The target is a TetR family transcriptional regulator from Streptococcus. The site is a helical surface with an intervening loop, together with the nearby N-terminus, and it mixes hydrophobic and charged side chains.

Target sequence: MSYFEERFQQIYEKFLFSLKIYSYDSSRREACYQDCLGEMDSLFLRHDTHDLFAKKLLDCKNAFQRKVKKAYLGI

The binder is an antibody Fv, numbered sequentially along each chain, and it starts as: VH: EVQLQQSGAELVRPGASVKLSCKASGYTFANSYMHWVKQTPVHGLEWIGAIYVDRGTTVYNQKFKGKATLTADISSTTAYMELRSLTSEDSAVYFCISFDLETLLYYWGQGTTLTVSS VL: DIVMTQSPSSLAVSAGEKVTLSCKSSQSLLYSDNKKNGLAWYQQKPGLSPTLLIYWASNRASGVPDRFTGSGSGTDFTLTITSVQAEDLAVYYCKQSVDLPTFGGGTKLEIK

A model of the two together, with the target as the first chain:
Amino acid sequence: MSYFEERFQQIYEKFLFSLKIYSYDSSRREACYQDCLGEMDSLFLRHDTHDLFAKKLLDCKNAFQRKVKKAYLGI
Amino acid sequence: EVQLQQSGAELVRPGASVKLSCKASGYTFANSYMHWVKQTPVHGLEWIGAIYVDRGTTVYNQKFKGKATLTADISSTTAYMELRSLTSEDSAVYFCISFDLETLLYYWGQGTTLTVSS
Amino acid sequence: DIVMTQSPSSLAVSAGEKVTLSCKSSQSLLYSDNKKNGLAWYQQKPGLSPTLLIYWASNRASGVPDRFTGSGSGTDFTLTITSVQAEDLAVYYCKQSVDLPTFGGGTKLEIK
């Protein structure tokens, strides 16, 4: 697993854990969701984005953010 | 053609606030990260922060937390940076820089000169 | 934050001379994924915005003349300009984006 995939996976796993902790608190669930999206935005931001590498990094971020949304919505 | 048109030069007094603007055209503004950098002779280029225009998510260099606030207005395709509690150390040229997620290229504005003087 | 240190702060050379600009980082810029360094060089001519010269430490951006060569790895990087031209009058910045973006302090190149 690439460095970027590992980092996005760590952010995603932290989010899944938080969802379990706050499953009964819609306000905290929403905050965790937004924090997760923000962390993934921030990770993407920090990388030099040129050529095909930028495309791969963006595709990876988008794939993880789709996973986050599915987990948040329970689908 | 992608263009970033920054607002004109500003002369302001210490203690005031200023809001600099960066008008984008030629691409899908929401599908971009807008960065801001400060340039002075002493420190060169310093990254202030960025906003993911679509989501409104901001990331700041710790040095500029509390000093700078980044916002974006999708309807007017304009990004903003507000600088508060101005001092002479805020005198600089400020650039906006868009990273367009469709082309995966960076585009630089022309810069705005801010002078903070008594 | 990753600190980027450039040297010299300024220099003046005659047209046709070779110059070497140094950029050092406080941490390795090497990506394990592709074994490349997240290091770029920018050129800023007087009165203009910076433009990209080199990315991934050694890749020339489109339209950049062959006389500009980036090299180095890990923490030590070099921009070499062979046969300096009058239009190369500029400030040169290195930048890392392995973490939150940071720039070097710049090197001002003047032509005698």
């Amino acid at each position: 697993m690439s460095y970027f995939e590992e980092r996005f996976q760590q952010i995603y796993e932290k989010f899944l854990f938080s969802l379990k902790i706050y499953s009964y608190d819609s306000s905290r669930r929403e905050a965790c969701y937004q924090d997760c999206l923000g962390e993934m935005d921030s990770l993407f931001l920090r990388h030099d984005t040129h050529d095909l590498f930028a495309k791969k990094l963006l595709d990876c971020k988008n794939a993880f953010q789709r996973k986050v949304k599915k987990a948040y919505l329970g689908i | 053609e992608v263009q970033l048109q920054q607002s004109g030069a500003e002369l302001v007094r210490p203690g005031a606030s200023v809001k600099l603007s960066c008008k984008a055209s030629g691409y899908t503004f929401a599908n971009s990260y807008m960065h801001w950098v400060k340039q002075t002779p002493v420190h060169g280029l310093e990254w202030i922060g960025a906003i993911y225009v679509d989501r409104g998510t901001t990331v700041y260099n710790q040095k500029f937390k509390g000093k700078a606030t980044l916002t974006a207005d999708i309807s007017s395709t304009t990004a903003y940076m507000e600088l508060r509690s101005l001092t002479s150390e805020d005198s600089a040229v400020y650039f906006c820089i868009s990273f367009d997620l469709e082309t995966l290229l960076y585009y630089w504005g022309q810069g705005t000169t801010l002078t903070v003087s008594s | 934050d990753i600190v980027m240190t450039q040297s010299p702060s300024s220099l003046a050379v005659s047209a046709g001379e070779k110059v070497t600009l140094s950029c050092k980082s406080s941490q390795s810029l090497l990506y394990s994924d592709n074994k490349k360094n997240g290091l770029a060089w920018y050129q800023q001519k007087p009165g203009l915005s910076p433009t990209l010269l080199i990315y991934w430490a050694s890749n020339r951006a489109s339209g950049v003349p062959d006389r500009f060569t980036g090299s180095g790895s890990g923490t030590d990087f070099t921009l070499t300009i062979t046969s300096v031209q009058a239009e190369d009058l500029a400030v040169y910045y290195c930048k890392q984006s392995v973490d939150l973006p940071t720039f070097g302090g710049g090197t001002k190149l003047e032509i005698k």

All structures and binding effects described here come from computation, and none is measured at the bench. Each mutant is compared with the parent, the best design up to that point.

What happens with asparagine in place of heavy-chain Leu104? The mutant is predicted to bind far worse. Leucine rests against target Ala54 and Lys55, a nonpolar contact that a small amide may replace poorly. The mutant cannot be placed reliably on the target, so this explanation is tentative.

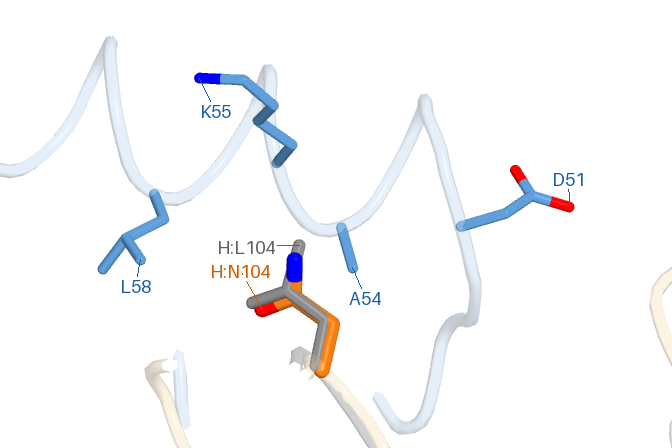
Asparagine (orange) in place of heavy-chain Leu104 (gray), with target Asp51, Ala54, Lys55 and Leu58 (blue). Only one of the repeated predictions is pictured each time, with dashes for its possible hydrogen bonds; a bond that most other predictions lack is treated as absent in the text.

How does histidine fare in place of heavy-chain Tyr33? It is computed to be highly favorable, and this mutant becomes the parent. The smaller ring keeps tyrosine's contacts with target Phe44 and Leu45 but gives up those with Asp41, including a backbone hydrogen bond. Heavy-chain Arg55 now packs against that aspartate, and heavy-chain Tyr106 bonds to the target's Thr49 backbone, so the benefit may be indirect.

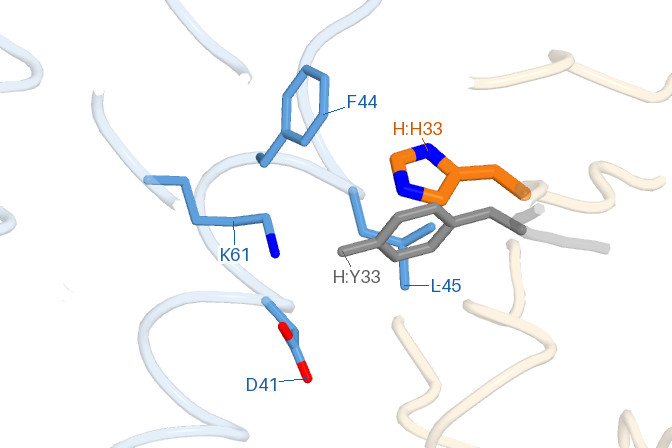
Histidine in place of heavy-chain Tyr33, with target Asp41, Phe44 and Leu45.

What about leucine in place of heavy-chain Arg55, with tyrosine in place of heavy-chain Leu101? Predicted binding is far worse. Arginine forms a salt bridge with target Asp41, hydrogen-bonds to Gln65 and lies against Leu37, whereas leucine hardly reaches the target. The tyrosine keeps target Phe44 and adds Leu58. The lost polar bonds are the likelier cause, though the edits are not separated.

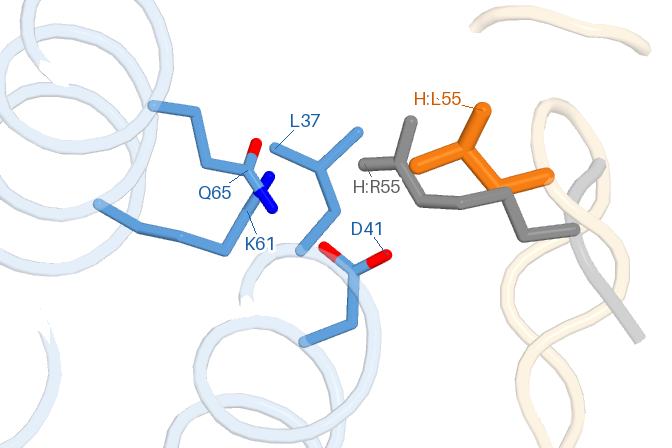
Leucine in place of heavy-chain Arg55, with target Leu37, Asp41 and Gln65.

Does phenylalanine in place of heavy-chain Tyr52 help or hurt? The edit is computed to be strongly unfavorable. The ring still meets target Asp41 and Leu45 and adds Phe44 and Lys61, while heavy-chain Leu104 leaves target Ala54. The hydroxyl seems to matter, but the contacts do not show why.

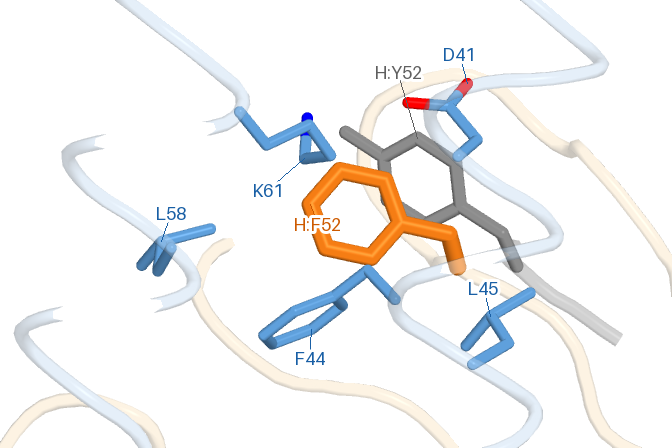
Phenylalanine in place of heavy-chain Tyr52, with target Asp41, Phe44, Leu45 and Lys61.

What follows from phenylalanine in place of light-chain Asp33? This mutant is predicted to bind worse. Aspartate hydrogen-bonds to the backbone of target Met1, Ser2 and Tyr3. Phenylalanine cannot, and its packing against target Phe4 and Phe53 apparently fails to compensate.

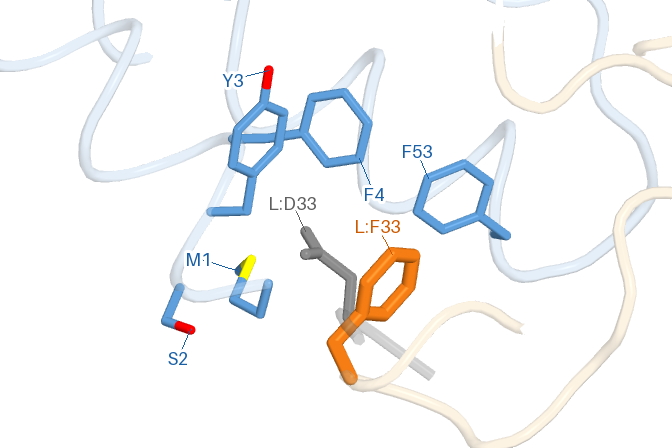
Phenylalanine in place of light-chain Asp33, with target Met1 through Phe4 and Phe53.

How does asparagine do in place of heavy-chain Arg55? It is computed to be very unfavorable. A short, neutral side chain cannot reproduce the salt bridge to target Asp41, a plausible cause, although the modelled complex is too uncertain to reveal the new contacts.

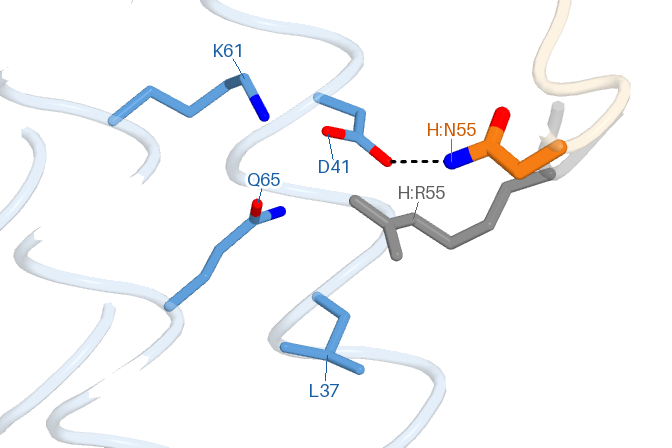
Asparagine in place of heavy-chain Arg55, with target Asp41 and Gln65.

What comes of arginine in place of heavy-chain Tyr106, with histidine in place of light-chain Asn37? The mutant is predicted to bind better, and both edits carry forward. Arginine retains the bond to the target's Thr49 backbone, and adds a salt bridge to Asp48 and a hydrogen bond to His50. Light-chain Trp56 also settles against target Thr49 and His50. Neither residue at light-chain position 37 makes steady contact, so arginine is the more obvious contributor, but its effect is not isolated.

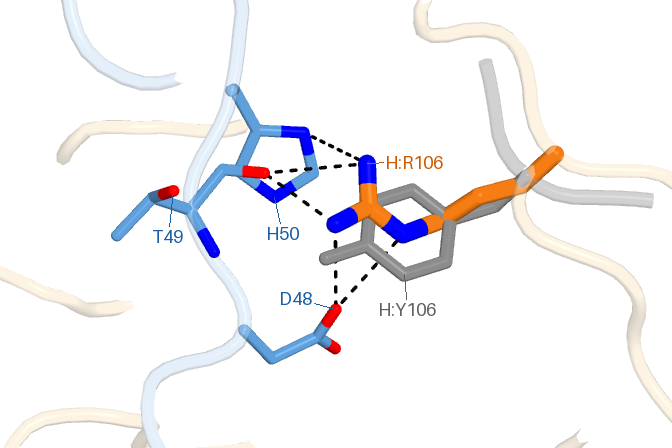
Arginine in place of heavy-chain Tyr106, with target Asp48, Thr49 and His50.

What if the heavy chain has tyrosine in place of both His33 and Arg106? This double reversion is computed to be strongly unfavorable. Position 33 keeps target Leu45 but loses Phe44, and position 106 trades its salt bridge with target Asp48 for a hydrogen bond and packing. Light-chain His37 alone evidently cannot sustain the earlier gains.

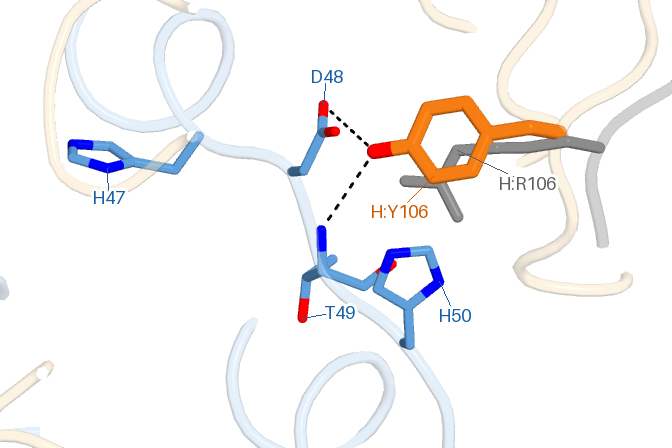
Tyrosine in place of heavy-chain Arg106, with target His47 through His50.

What does isoleucine do in place of heavy-chain Arg55? The mutant is predicted to bind much worse. Isoleucine only grazes target Asp41, and both the salt bridge and the bond to Gln65 disappear. Taken with leucine and asparagine, this suggests a need for arginine's reach and charge, despite the like charge of target Lys61 nearby.

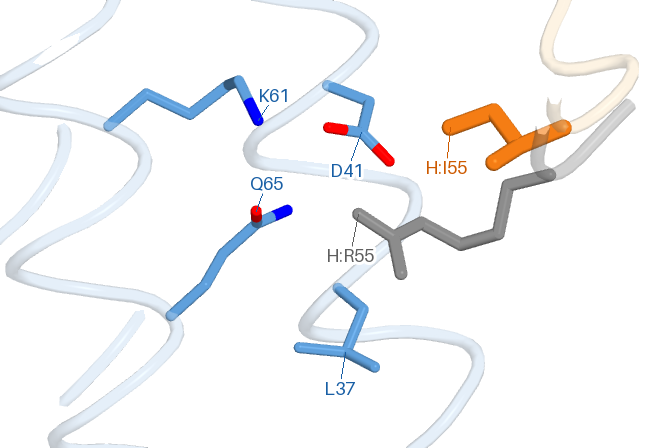
Isoleucine in place of heavy-chain Arg55, with target Asp41, Lys61 and Gln65.

And tyrosine in place of light-chain Asp33? The edit is computed to be unfavorable. Tyrosine touches target Met1 and Phe4, but the parent's hydrogen bonds to the backbone of Ser2, Tyr3 and Phe4 are gone. A carboxylate suits the exposed amide groups at the start of a helix, which probably explains why neither aromatic replacement matches it.

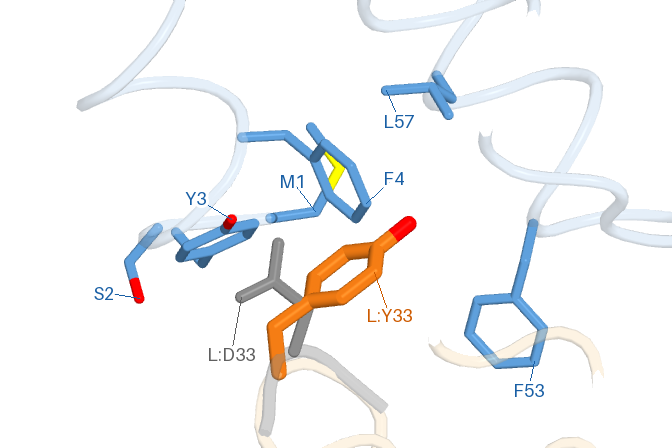
Tyrosine in place of light-chain Asp33, with target Met1 through Phe4.

What is the effect of histidine in place of heavy-chain Leu101? Predicted binding is about the same, and the parent stays. The side chain exchanges target Phe44 for Leu58, while heavy-chain Tyr52 picks up target Phe44 and Lys61, perhaps balancing the loss.

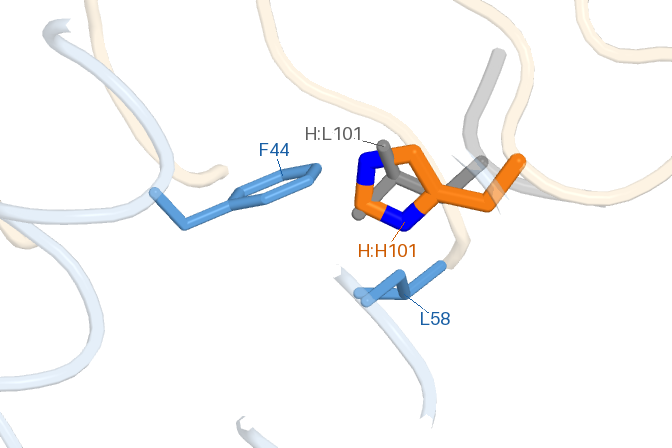
Histidine in place of heavy-chain Leu101, with target Phe44 and Leu58.

How does asparagine in place of heavy-chain Leu104 combine with threonine in place of light-chain Asp33? Together they are computed to be highly unfavorable. Asparagine merely brushes target Lys55, where leucine packs, and threonine engages only target Met1, losing the backbone bonds along Ser2 to Phe4. The asparagine is costly alone in an earlier parent, so threonine's share is unclear.

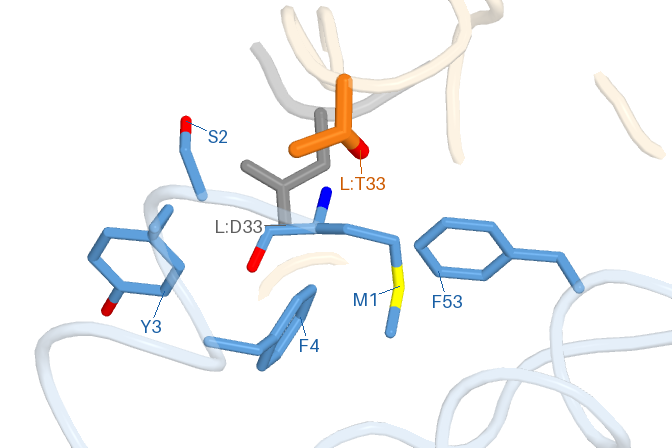
Threonine in place of light-chain Asp33, with target Met1 through Phe4.

What about phenylalanine in place of heavy-chain Leu104, with tyrosine in place of light-chain Lys36? The mutant is predicted to bind worse. Phenylalanine extends leucine's contact with target Lys55 to Ala54 and Leu58, while tyrosine loses lysine's faint touch on target Asp51. Elsewhere, light-chain hydrogen bonds to target His47 and Ser2 vanish. These losses may outweigh the broader packing, and either edit could be responsible.

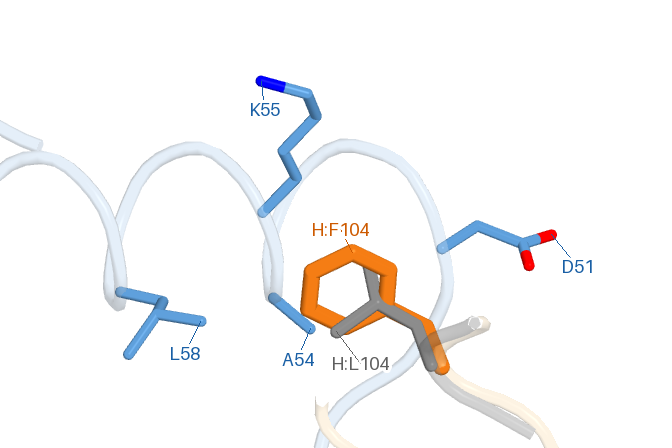
Phenylalanine in place of heavy-chain Leu104, with target Ala54, Lys55 and Leu58.

What results from tyrosine in place of both heavy-chain Arg106 and light-chain Asp33? The pair is computed to be unfavorable. Both rings find packing, but the salt bridge to target Asp48 and the bonds to the target's N-terminal backbone are lost. Since the light-chain edit is unfavorable by itself, this does not establish the arginine's worth.

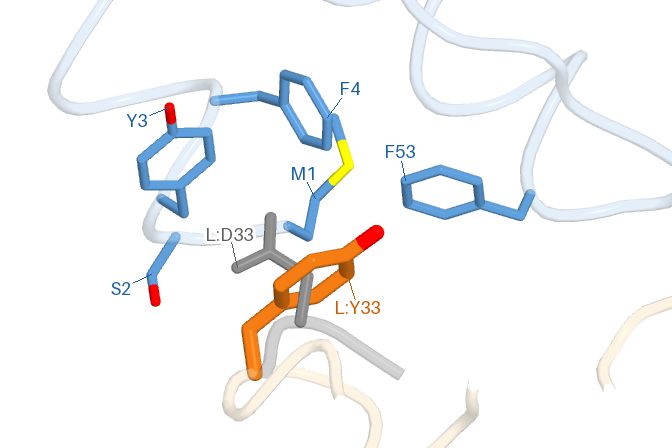
Tyrosine in place of light-chain Asp33, with target Met1 through Phe4 and Phe53.

How does the light chain respond to alanine in place of Ser97 and proline in place of Leu100? The edits are computed to be roughly neutral and are not kept. Alanine, like serine, bonds to the backbone of target Asp48, doing so through its own backbone. Proline drops leucine's contact with target Arg46, but heavy-chain Val59 gains one there, possibly compensating.

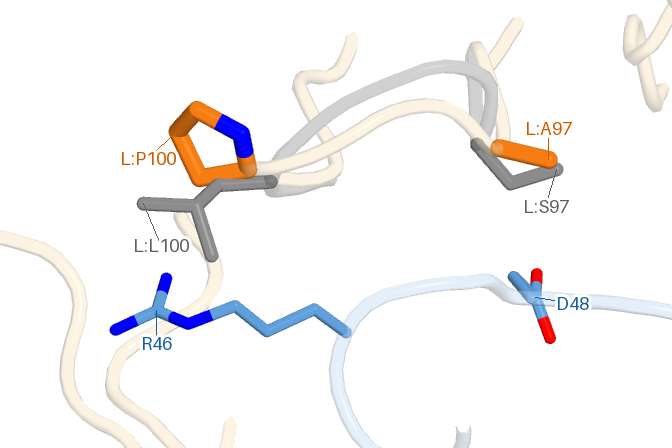
Alanine and proline in place of light-chain Ser97 and Leu100, with target Arg46 and Asp48.

What happens with phenylalanine in place of light-chain Val98 and serine in place of light-chain Pro101? This mutant is predicted to bind better, and both edits are kept. Position 98 retains its backbone bond to target His47, while position 101 shifts a glancing contact from target Arg46 to Asp48. Between them, light-chain Leu100 gains a backbone-to-backbone hydrogen bond with target Arg46, and heavy-chain Thr57 and Val59 add packing on target Ser42 and Arg46, respectively. The pair may work by letting the binder's loop settle differently, and neither edit can be credited alone.

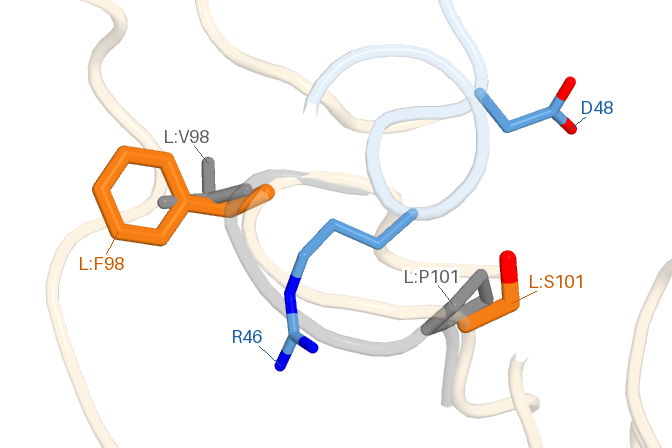
Phenylalanine and serine in place of light-chain Val98 and Pro101, with target Arg46 and Asp48.

That mutant is the best overall, with a confidently modelled interface, and it is predicted to bind far better than the starting design. It carries heavy-chain His33 and Arg106 and light-chain His37, Phe98 and Ser101.

Final sequence: VH: EVQLQQSGAELVRPGASVKLSCKASGYTFANSHMHWVKQTPVHGLEWIGAIYVDRGTTVYNQKFKGKATLTADISSTTAYMELRSLTSEDSAVYFCISFDLETLLRYWGQGTTLTVSS VL: DIVMTQSPSSLAVSAGEKVTLSCKSSQSLLYSDNKKHGLAWYQQKPGLSPTLLIYWASNRASGVPDRFTGSGSGTDFTLTITSVQAEDLAVYYCKQSFDLSTFGGGTKLEIK

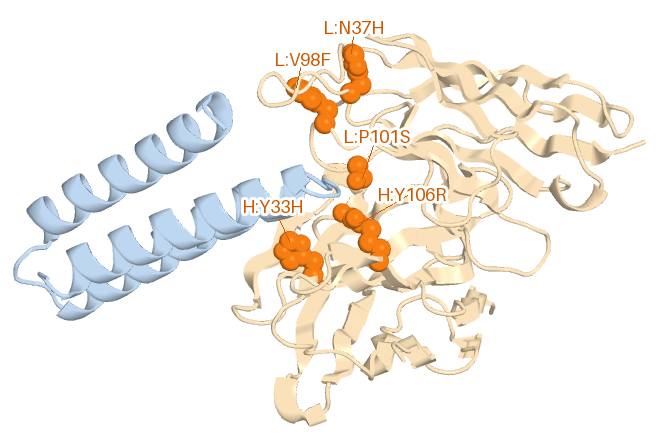
The whole final complex, with the target pale blue, the binder pale orange and side chains that differ from the start as orange spheres.

The predictions favor a binder with well-placed charges around a hydrophobic patch: heavy-chain Arg55 reaching target Asp41 and Gln65, light-chain Asp33 bonding to the target's N-terminal backbone, and probably heavy-chain Arg106 pairing with target Asp48. Around target Phe44 and Leu45, they prefer histidine to tyrosine at heavy-chain position 33 and tyrosine to phenylalanine at 52, while 101 accepts leucine or histidine. They also favor heavy-chain Leu104 against target Lys55, and a light-chain loop, carrying Phe98 and Ser101 together, that hydrogen-bonds along target Arg46 to Asp48. They argue against shorter neutral residues at heavy-chain 55, asparagine at heavy-chain 104 and aromatic rings at light-chain 33, where packing appears to be a poor trade for hydrogen bonds.